Interviewer: How does a small protein grip a surface where greasy side chains lie among charged ones and exposed backbone? That is the problem posed by this site on a DUF3303 domain-containing protein from Mycobacteriaceae.

The target sequence is: MKYLVQWTLEPEGTRAAAKRFLQTGGKPPDGVTQLGRWFGLNGSGCSVVEAADPKGVFSLVSEWQEFMQISATPVLEDDEAGEILAKLYG

The starting design, a 90-residue minibinder, is: SELDFDVDELTVEEMKRKLRVMRRVVKERLDEGTMAYKFLIIAIDFILDLHDAYMEKKGNMSEEQRRNMVAMMRQELRDALEILKELLAH

Predicted structure:
């Protein structure tokens, strides 16, 4: 399953988060494959990860939730999303 | 209706019970062959897995981690509930 991971850094958490990132390289937990990661200029950002076990996604977000607002949600490919959107709004 | 509850007032234990109700309603009232059915089951099961991991790990989490994880689970539940209610309105 693929997940969209999103975060927002508060000013008071930025130094701690940067220190942790430099220490770990932002390496995902075992069982989690990072497909991409993008940092915004405003301290927010996102990544797409893939994991077979959602416990890996729990570990990923909980590690960073000490420093920032961070969440994960399951995501669909375009054709899968289009089918649902057509049913909701078609 | 059994889907008429206030997400903001749910305890973590109540979230699990409501997710099980939502899962049962999906299985009873939506077409198993649709992406809407599949995605809602995935979304609900993701939150149930987060809940189980939270209950296992919360004793080793900081207050900030616990608060942010609970807020994330609540928002994921709210989003799934809104989609489910919209699908049932058709």
């Amino acid at each position: 399953m693929k997940y969209l991971v999103q975060w927002t850094l508060e000013p008071e958490g930025t130094r701690a988060a940067a220190k942790r990132f430099l220490q770990t390289g932002g390496k995902p937990p075992d069982g989690v494959t990072q497909l991409g990661r993008w940092f915004g200029l405003n301290g927010s950002g996102c990544s797409v990860v893939e994991a077979a076990d959602p416990k890996g996604v729990f570990s990923l977000v909980s590690e960073w939730q000490e420093f920032m607002q961070i969440s994960a949600t399951p995501v669909l490919e375009d054709d899968e999303a289009g089918e649902i959107l057509a049913k909701l709004y078609g | 209706s059994e889907l008429d509850f206030d997400v903001d007032e749910l305890t973590v234990e109540e979230m699990k019970r409501k997710l099980r109700v939502m899962r049962r309603v999906v299985k009873e009232r939506l077409d198993e062959g649709t992406m809407a059915y599949k995605f809602l089951i995935i979304a609900i099961d993701f939150i149930l897995d987060l809940h189980d991991a939270y209950m296992e790990k919360k004793g080793n989490m900081s207050e900030e981690q616990r608060r942010n994880m609970v807020a994330m689970m609540r928002q994921e539940l709210r989003d799934a509930l809104e989609i489910l209610k919209e699908l049932l309105a058709h």

Designer: It has to cover the nonpolar patches without stranding polar groups away from water. Every structure and binding effect here is computed, not measured. Each mutant is compared with the parent, meaning the best design so far.

Interviewer: In the binder's third helix, M69 rests against target F58, S62 and Q65. How does M69I alter recognition?

Designer: Predicted recognition worsens sharply, and no reliable bound arrangement emerges. Isoleucine branches close to the backbone and probably cannot copy methionine's flexible reach.

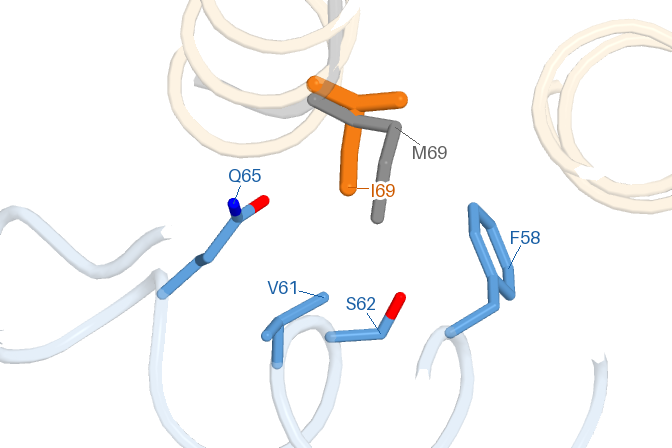
M69I beside target F58, V61, S62 and Q65, with the old side chain gray, the new one orange and target residues blue. In every panel, a dashed line is a polar contact in that particular model; a bond that most other predictions lack is treated as absent in the text.

Interviewer: Y54, in the binder's second helix, touches target F58. If Y54F were built, would it beat the parent?

Designer: Probably not; they are predicted to be even. Phenylalanine still meets F58, so the hydroxyl seems dispensable. The backbone of binder M35 gains a hydrogen bond to target E83, but the parent stays.

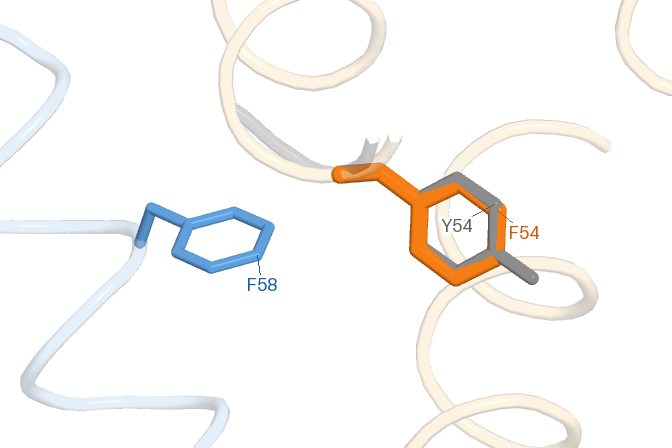
Y54F beside target F58.

Interviewer: Binder M72, in helix 3, contacts target V61 and S71. Would M72Y make the binder better?

Designer: Probably not; it looks far worse in the prediction, with no dependable placement on the target. Tyrosine's shape or its hydroxyl may suit this spot poorly.

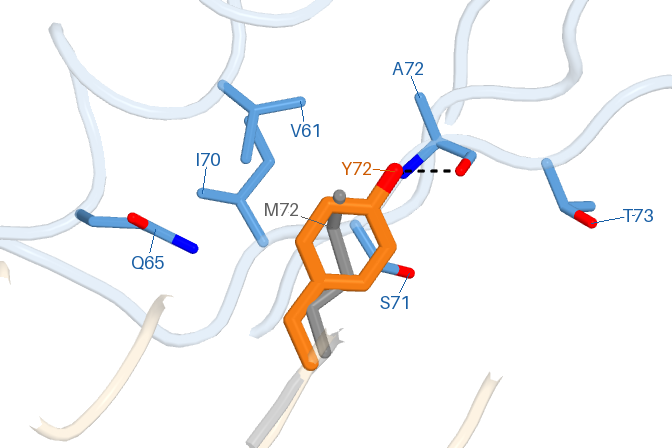
M72Y with target V61, Q65, S71 and A72.

Interviewer: Binder N68, in helix 3, touches target Q65 and hydrogen-bonds to its backbone. What happens to binding with N68Y?

Designer: Predicted binding gets much weaker, and the complex becomes uncertain. Asparagine's short amide probably meets that backbone at a distance the long tyrosine cannot match.

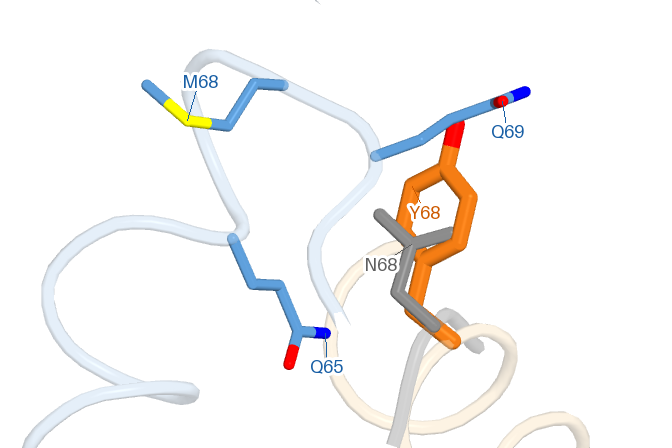
N68Y near target Q65, M68 and Q69.

Interviewer: Binder L87, late in helix 3, lies against target K87 and L88. Does L87E gain or lose affinity?

Designer: It loses a great deal of predicted affinity and has no trustworthy pose. Although glutamate could pair with lysine, this spot seems to need nonpolar contact with the target's leucine and lysine stem.

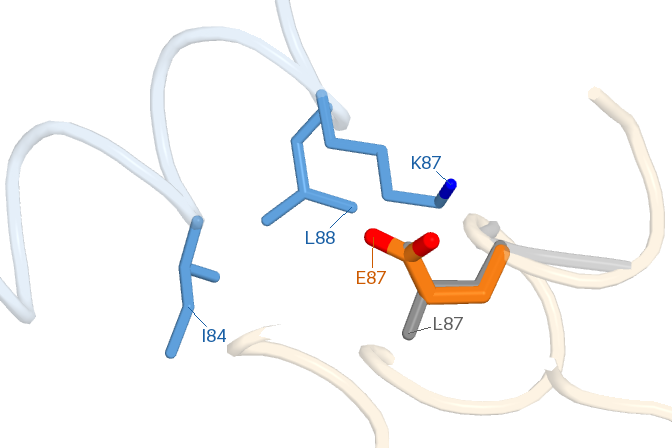
L87E laid onto the parent's pose, with target I84, K87 and L88.

Interviewer: Binder F39, in helix 2, sits against target P74, L76 and I84. How does F39L change recognition?

Designer: Modelled recognition is far worse, with no convincing complex. Leucine is still hydrophobic, but probably too small to span those three residues as the ring does.

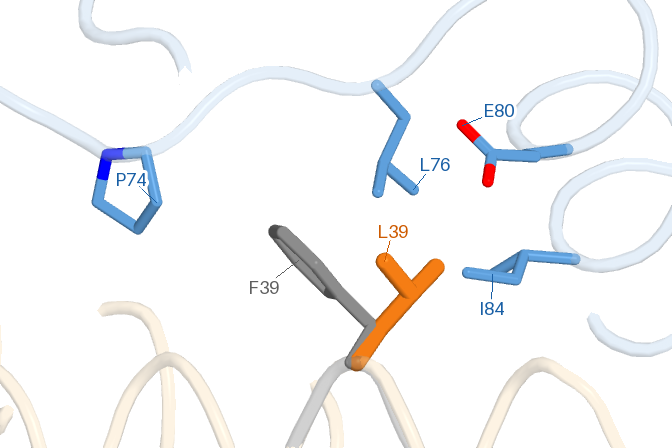
F39L laid onto the parent's pose, with target P74, L76, E80 and I84.

Interviewer: Binder I42, a turn further along, touches target M1. Would an I42M mutant outperform the parent?

Designer: Probably not; their predicted binding is about equal. Methionine keeps the M1 contact, suggesting that either nonpolar side chain serves. The parent keeps isoleucine.

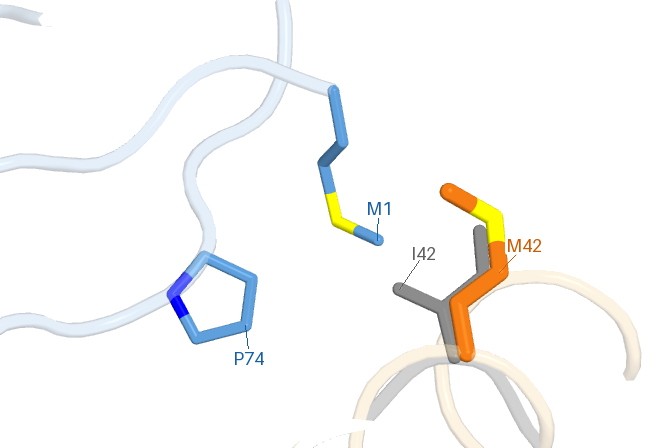
I42M beside target M1 and P74.

Interviewer: Binder M35, early in helix 2, lies along target E80, E83 and I84. Would M35F be an improvement?

Designer: Probably not; computed binding looks far worse, and the binder's position is unresolved. A flexible methionine may fit along this target helix where a rigid ring cannot.

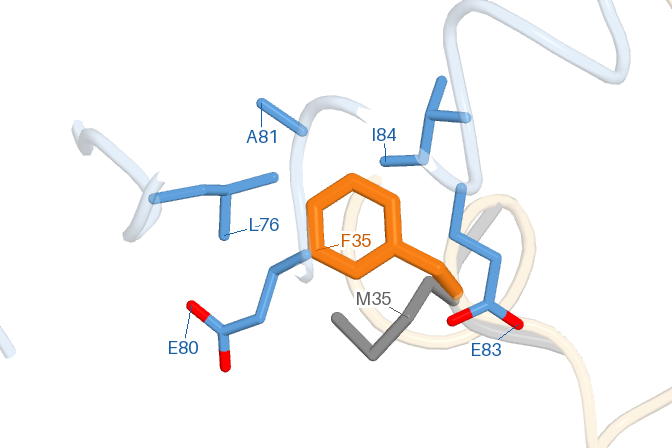
M35F laid onto the parent's pose, with target L76, E80, E83 and I84.

Interviewer: Back at binder Y54, which leans on target F58, what happens if we go with Y54V?

Designer: Predicted binding gets weaker, with no reliable pose. Since phenylalanine is tolerated here, valine probably lacks the reach or flat surface that a ring offers F58.

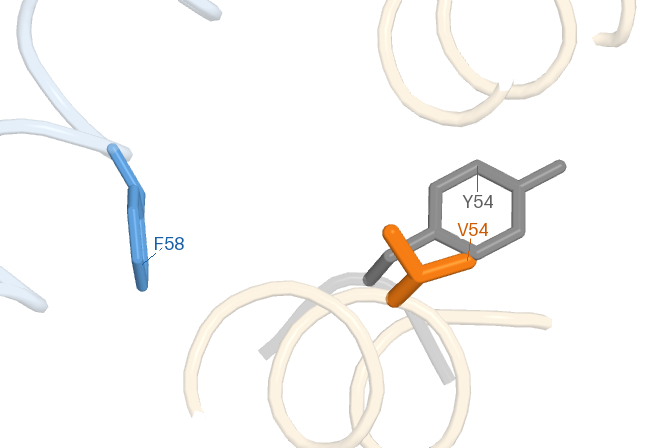
Y54V beside target F58.

Interviewer: Binder T34, in a loop, only grazes target K87. Does T34S lose or gain affinity?

Designer: Neither, by the prediction. Serine also just brushes K87, so threonine's methyl seems to matter little. Binder M35 gains a backbone hydrogen bond to target E83, but the mutation is not kept.

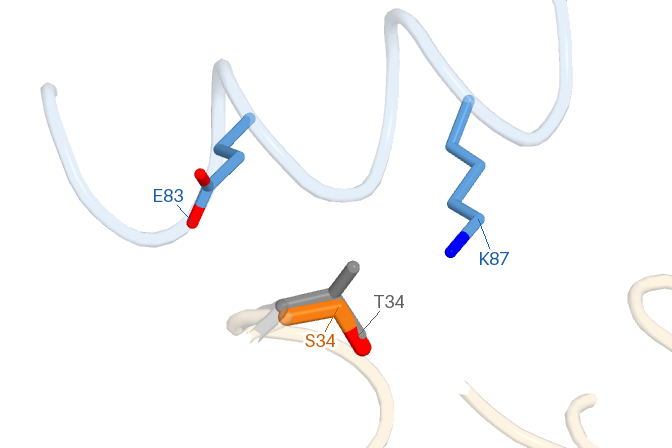
T34S near target E83 and K87.

Interviewer: How does M72K, replacing the binder methionine against target V61 and S71, alter recognition?

Designer: Predicted recognition worsens greatly, leaving no credible bound structure. Lysine is similarly long and flexible, but it probably brings an unpaired charge into a sheltered spot beside the valine.

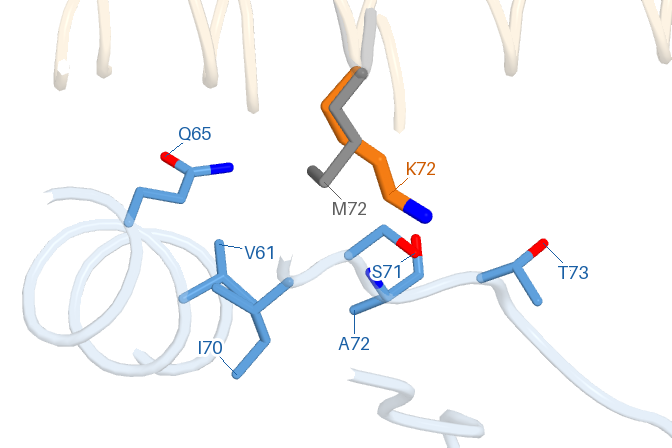
M72K laid onto the parent's pose, with target V61, Q65, S71 and A72.

Interviewer: F39I replaces the binder ring that meets target P74, L76 and I84. Assuming it were built, would it beat the parent?

Designer: Probably not; it is expected to fall far short, and its placement is uncertain. With leucine also failing, this patch appears to need the ring's breadth as well as its greasiness.

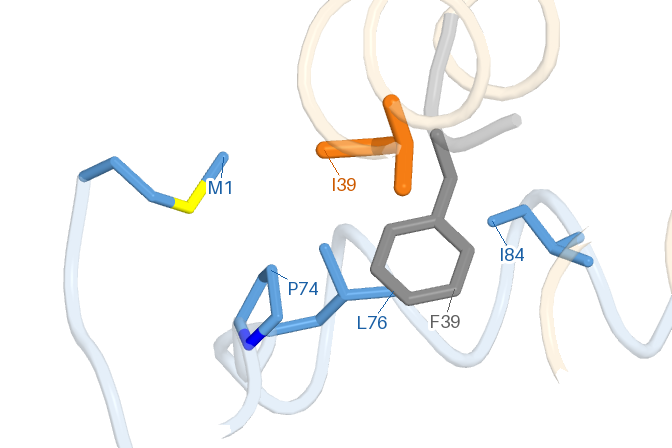
F39I with target M1, P74, L76 and I84.

Interviewer: Binder L50, in helix 2, presses on target F58. Would L50Q make the binder better?

Designer: Probably not; it looks much worse, with no well-defined complex predicted. A polar amide is likely a poor substitute for leucine against that aromatic ring.

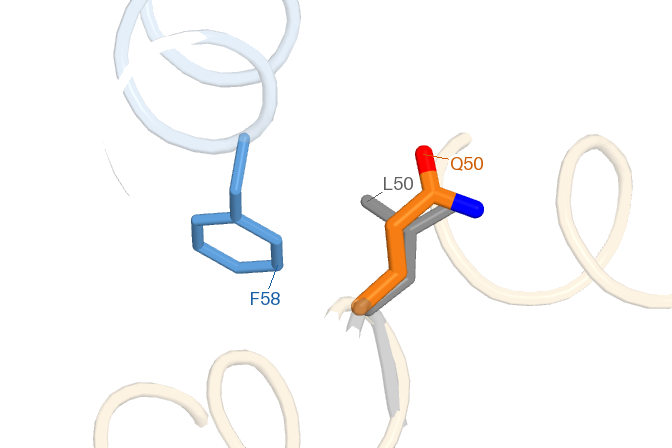
L50Q laid onto the parent's pose, with target F58.

Interviewer: Binder M72 still contacts target V61 and S71. What happens to binding with M72W?

Designer: Predicted binding improves, and this mutant becomes the parent. Tryptophan keeps both contacts, adds target F58 and A72, and hydrogen-bonds to the A72 backbone. Indole offers a broad nonpolar face and an NH donor, probably in a geometry that tyrosine and lysine cannot supply.

Elsewhere, binder M35 gains its backbone hydrogen bond to target E83. Binder K57 leaves target F58, and binder E64 and Q65 lose contact with target E66.

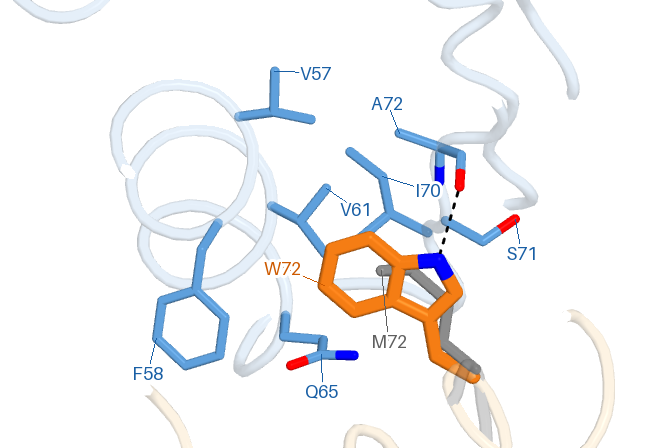
M72W with target F58, V61, S71 and A72.

Interviewer: In this parent, binder E64, early in helix 3, has no lasting target contact. Does E64K gain or lose affinity?

Designer: It gains predicted affinity and is carried forward with M72W. The lysine forms a salt bridge with target E10, lies against target E66 and hydrogen-bonds to that residue's backbone. Reversing the charge probably turns repulsion into attraction in this acidic corner. Binder S62 also gains a hydrogen bond to target E66, and binder N68 one to the backbone of target Q65.

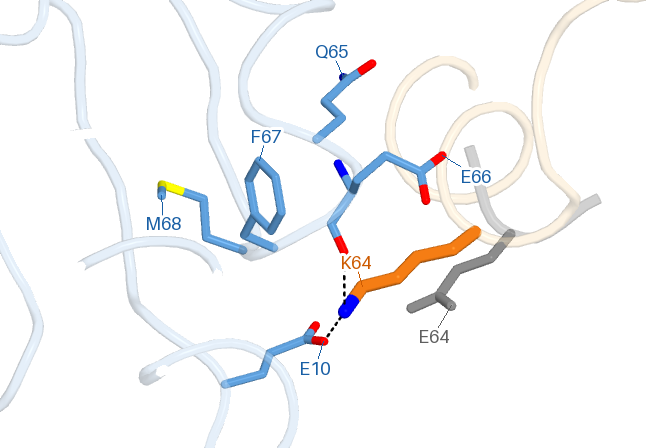
E64K with target E10, Q65, E66, F67 and M68.

Interviewer: Binder I83, further along helix 3, makes no consistent contact with the target. How does I83F affect recognition?

Designer: Modelled recognition improves, so the parent takes this mutation too. Phenylalanine reaches target I84, and binder H90 now touches target L88. The longer side chain probably closes a gap over this hydrophobic patch.

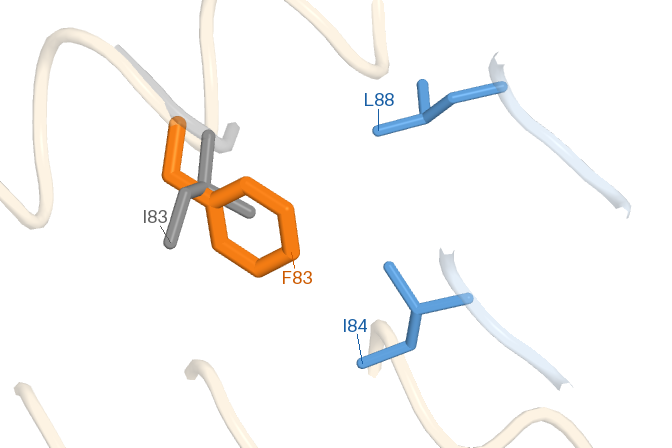
I83F beside target I84 and L88.

Interviewer: Binder A53, in helix 2, touches target F58. If A53F were built, would it bind better than the parent?

Designer: Most likely, yes, according to the prediction, and it is kept. The ring contacts target K55 as well as F58, plausibly covering surface that a methyl group leaves open.

Neighbouring contacts shift too. Binder I42 gains target P74, and binder F46 gains target F58 and A72 while losing V57. Binder F39 loses target M1, and binder D49 loses target P54. Some of the benefit may come from this resettling.

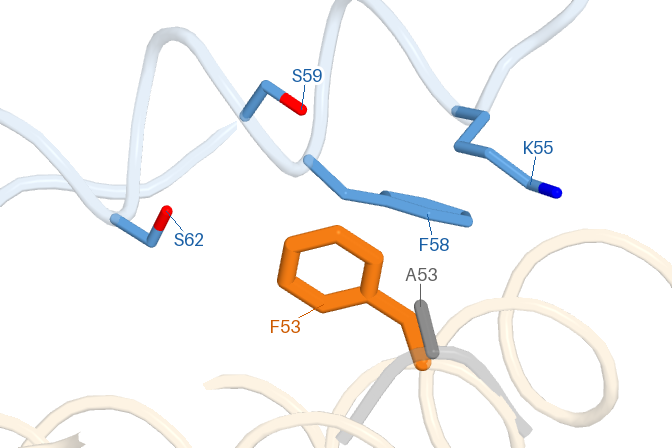
A53F with target K55, F58, S59 and S62.

Interviewer: Binder F46, midway along helix 2, nestles among target Y3, P54, F58, A72 and P74. What happens with F46N?

Designer: Predicted binding gets weaker, so the parent stays. Asparagine retains only the F58 contact, and binder I42 loses target P74. A small polar amide probably leaves this largely hydrophobic hollow underfilled.

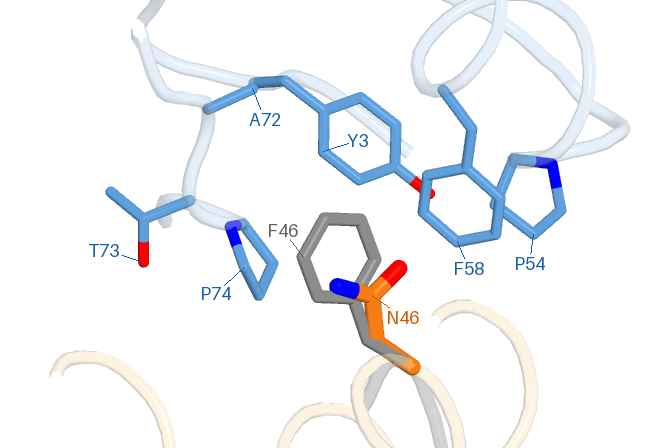
F46N with target Y3, P54, F58, A72 and P74.

Interviewer: Which design comes out best overall?

Designer: The one carrying A53F/E64K/M72W/I83F. It is predicted to bind far better than the start, and its interface is modelled with confidence.

Its sequence is: SELDFDVDELTVEEMKRKLRVMRRVVKERLDEGTMAYKFLIIAIDFILDLHDFYMEKKGNMSEKQRRNMVAWMRQELRDALEFLKELLAH

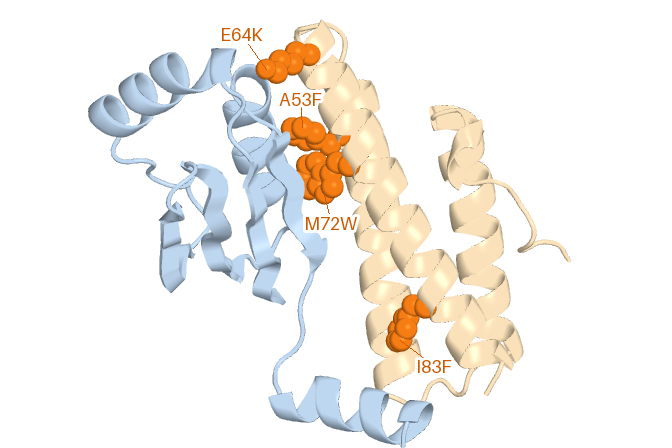
The whole final complex, with the target pale blue, the binder pale orange and the A53F/E64K/M72W/I83F side chains as orange spheres.

Interviewer: So what does this target want from a binder?

Designer: The predictions favor two helices presenting closely fitted nonpolar side chains. On binder helix 2, that means flexible M35, aromatic F39 against target P74, L76 and I84, and aromatic F46 between the target's helix and strands. Binder L50 and F53 cover target F58. Binder position 54 accepts tyrosine or phenylalanine, and position 42 isoleucine or methionine.

On binder helix 3, they favor W72, which combines packing with a backbone hydrogen bond, alongside unbranched M69. Binder F83 and L87 cover the target's I84 and L88 patch. Polar residues suit places with a definite partner: binder N68 at the target backbone, and positive K64 beside target E10 and E66.

They disfavor the polar or charged replacements tried at binder positions 46, 50, 72 and 87, smaller aliphatic residues at 39 and 54, and isoleucine at 69. Rings also need the right setting, since phenylalanine at 35 and tyrosine at 68 or 72 are all predicted to weaken binding greatly.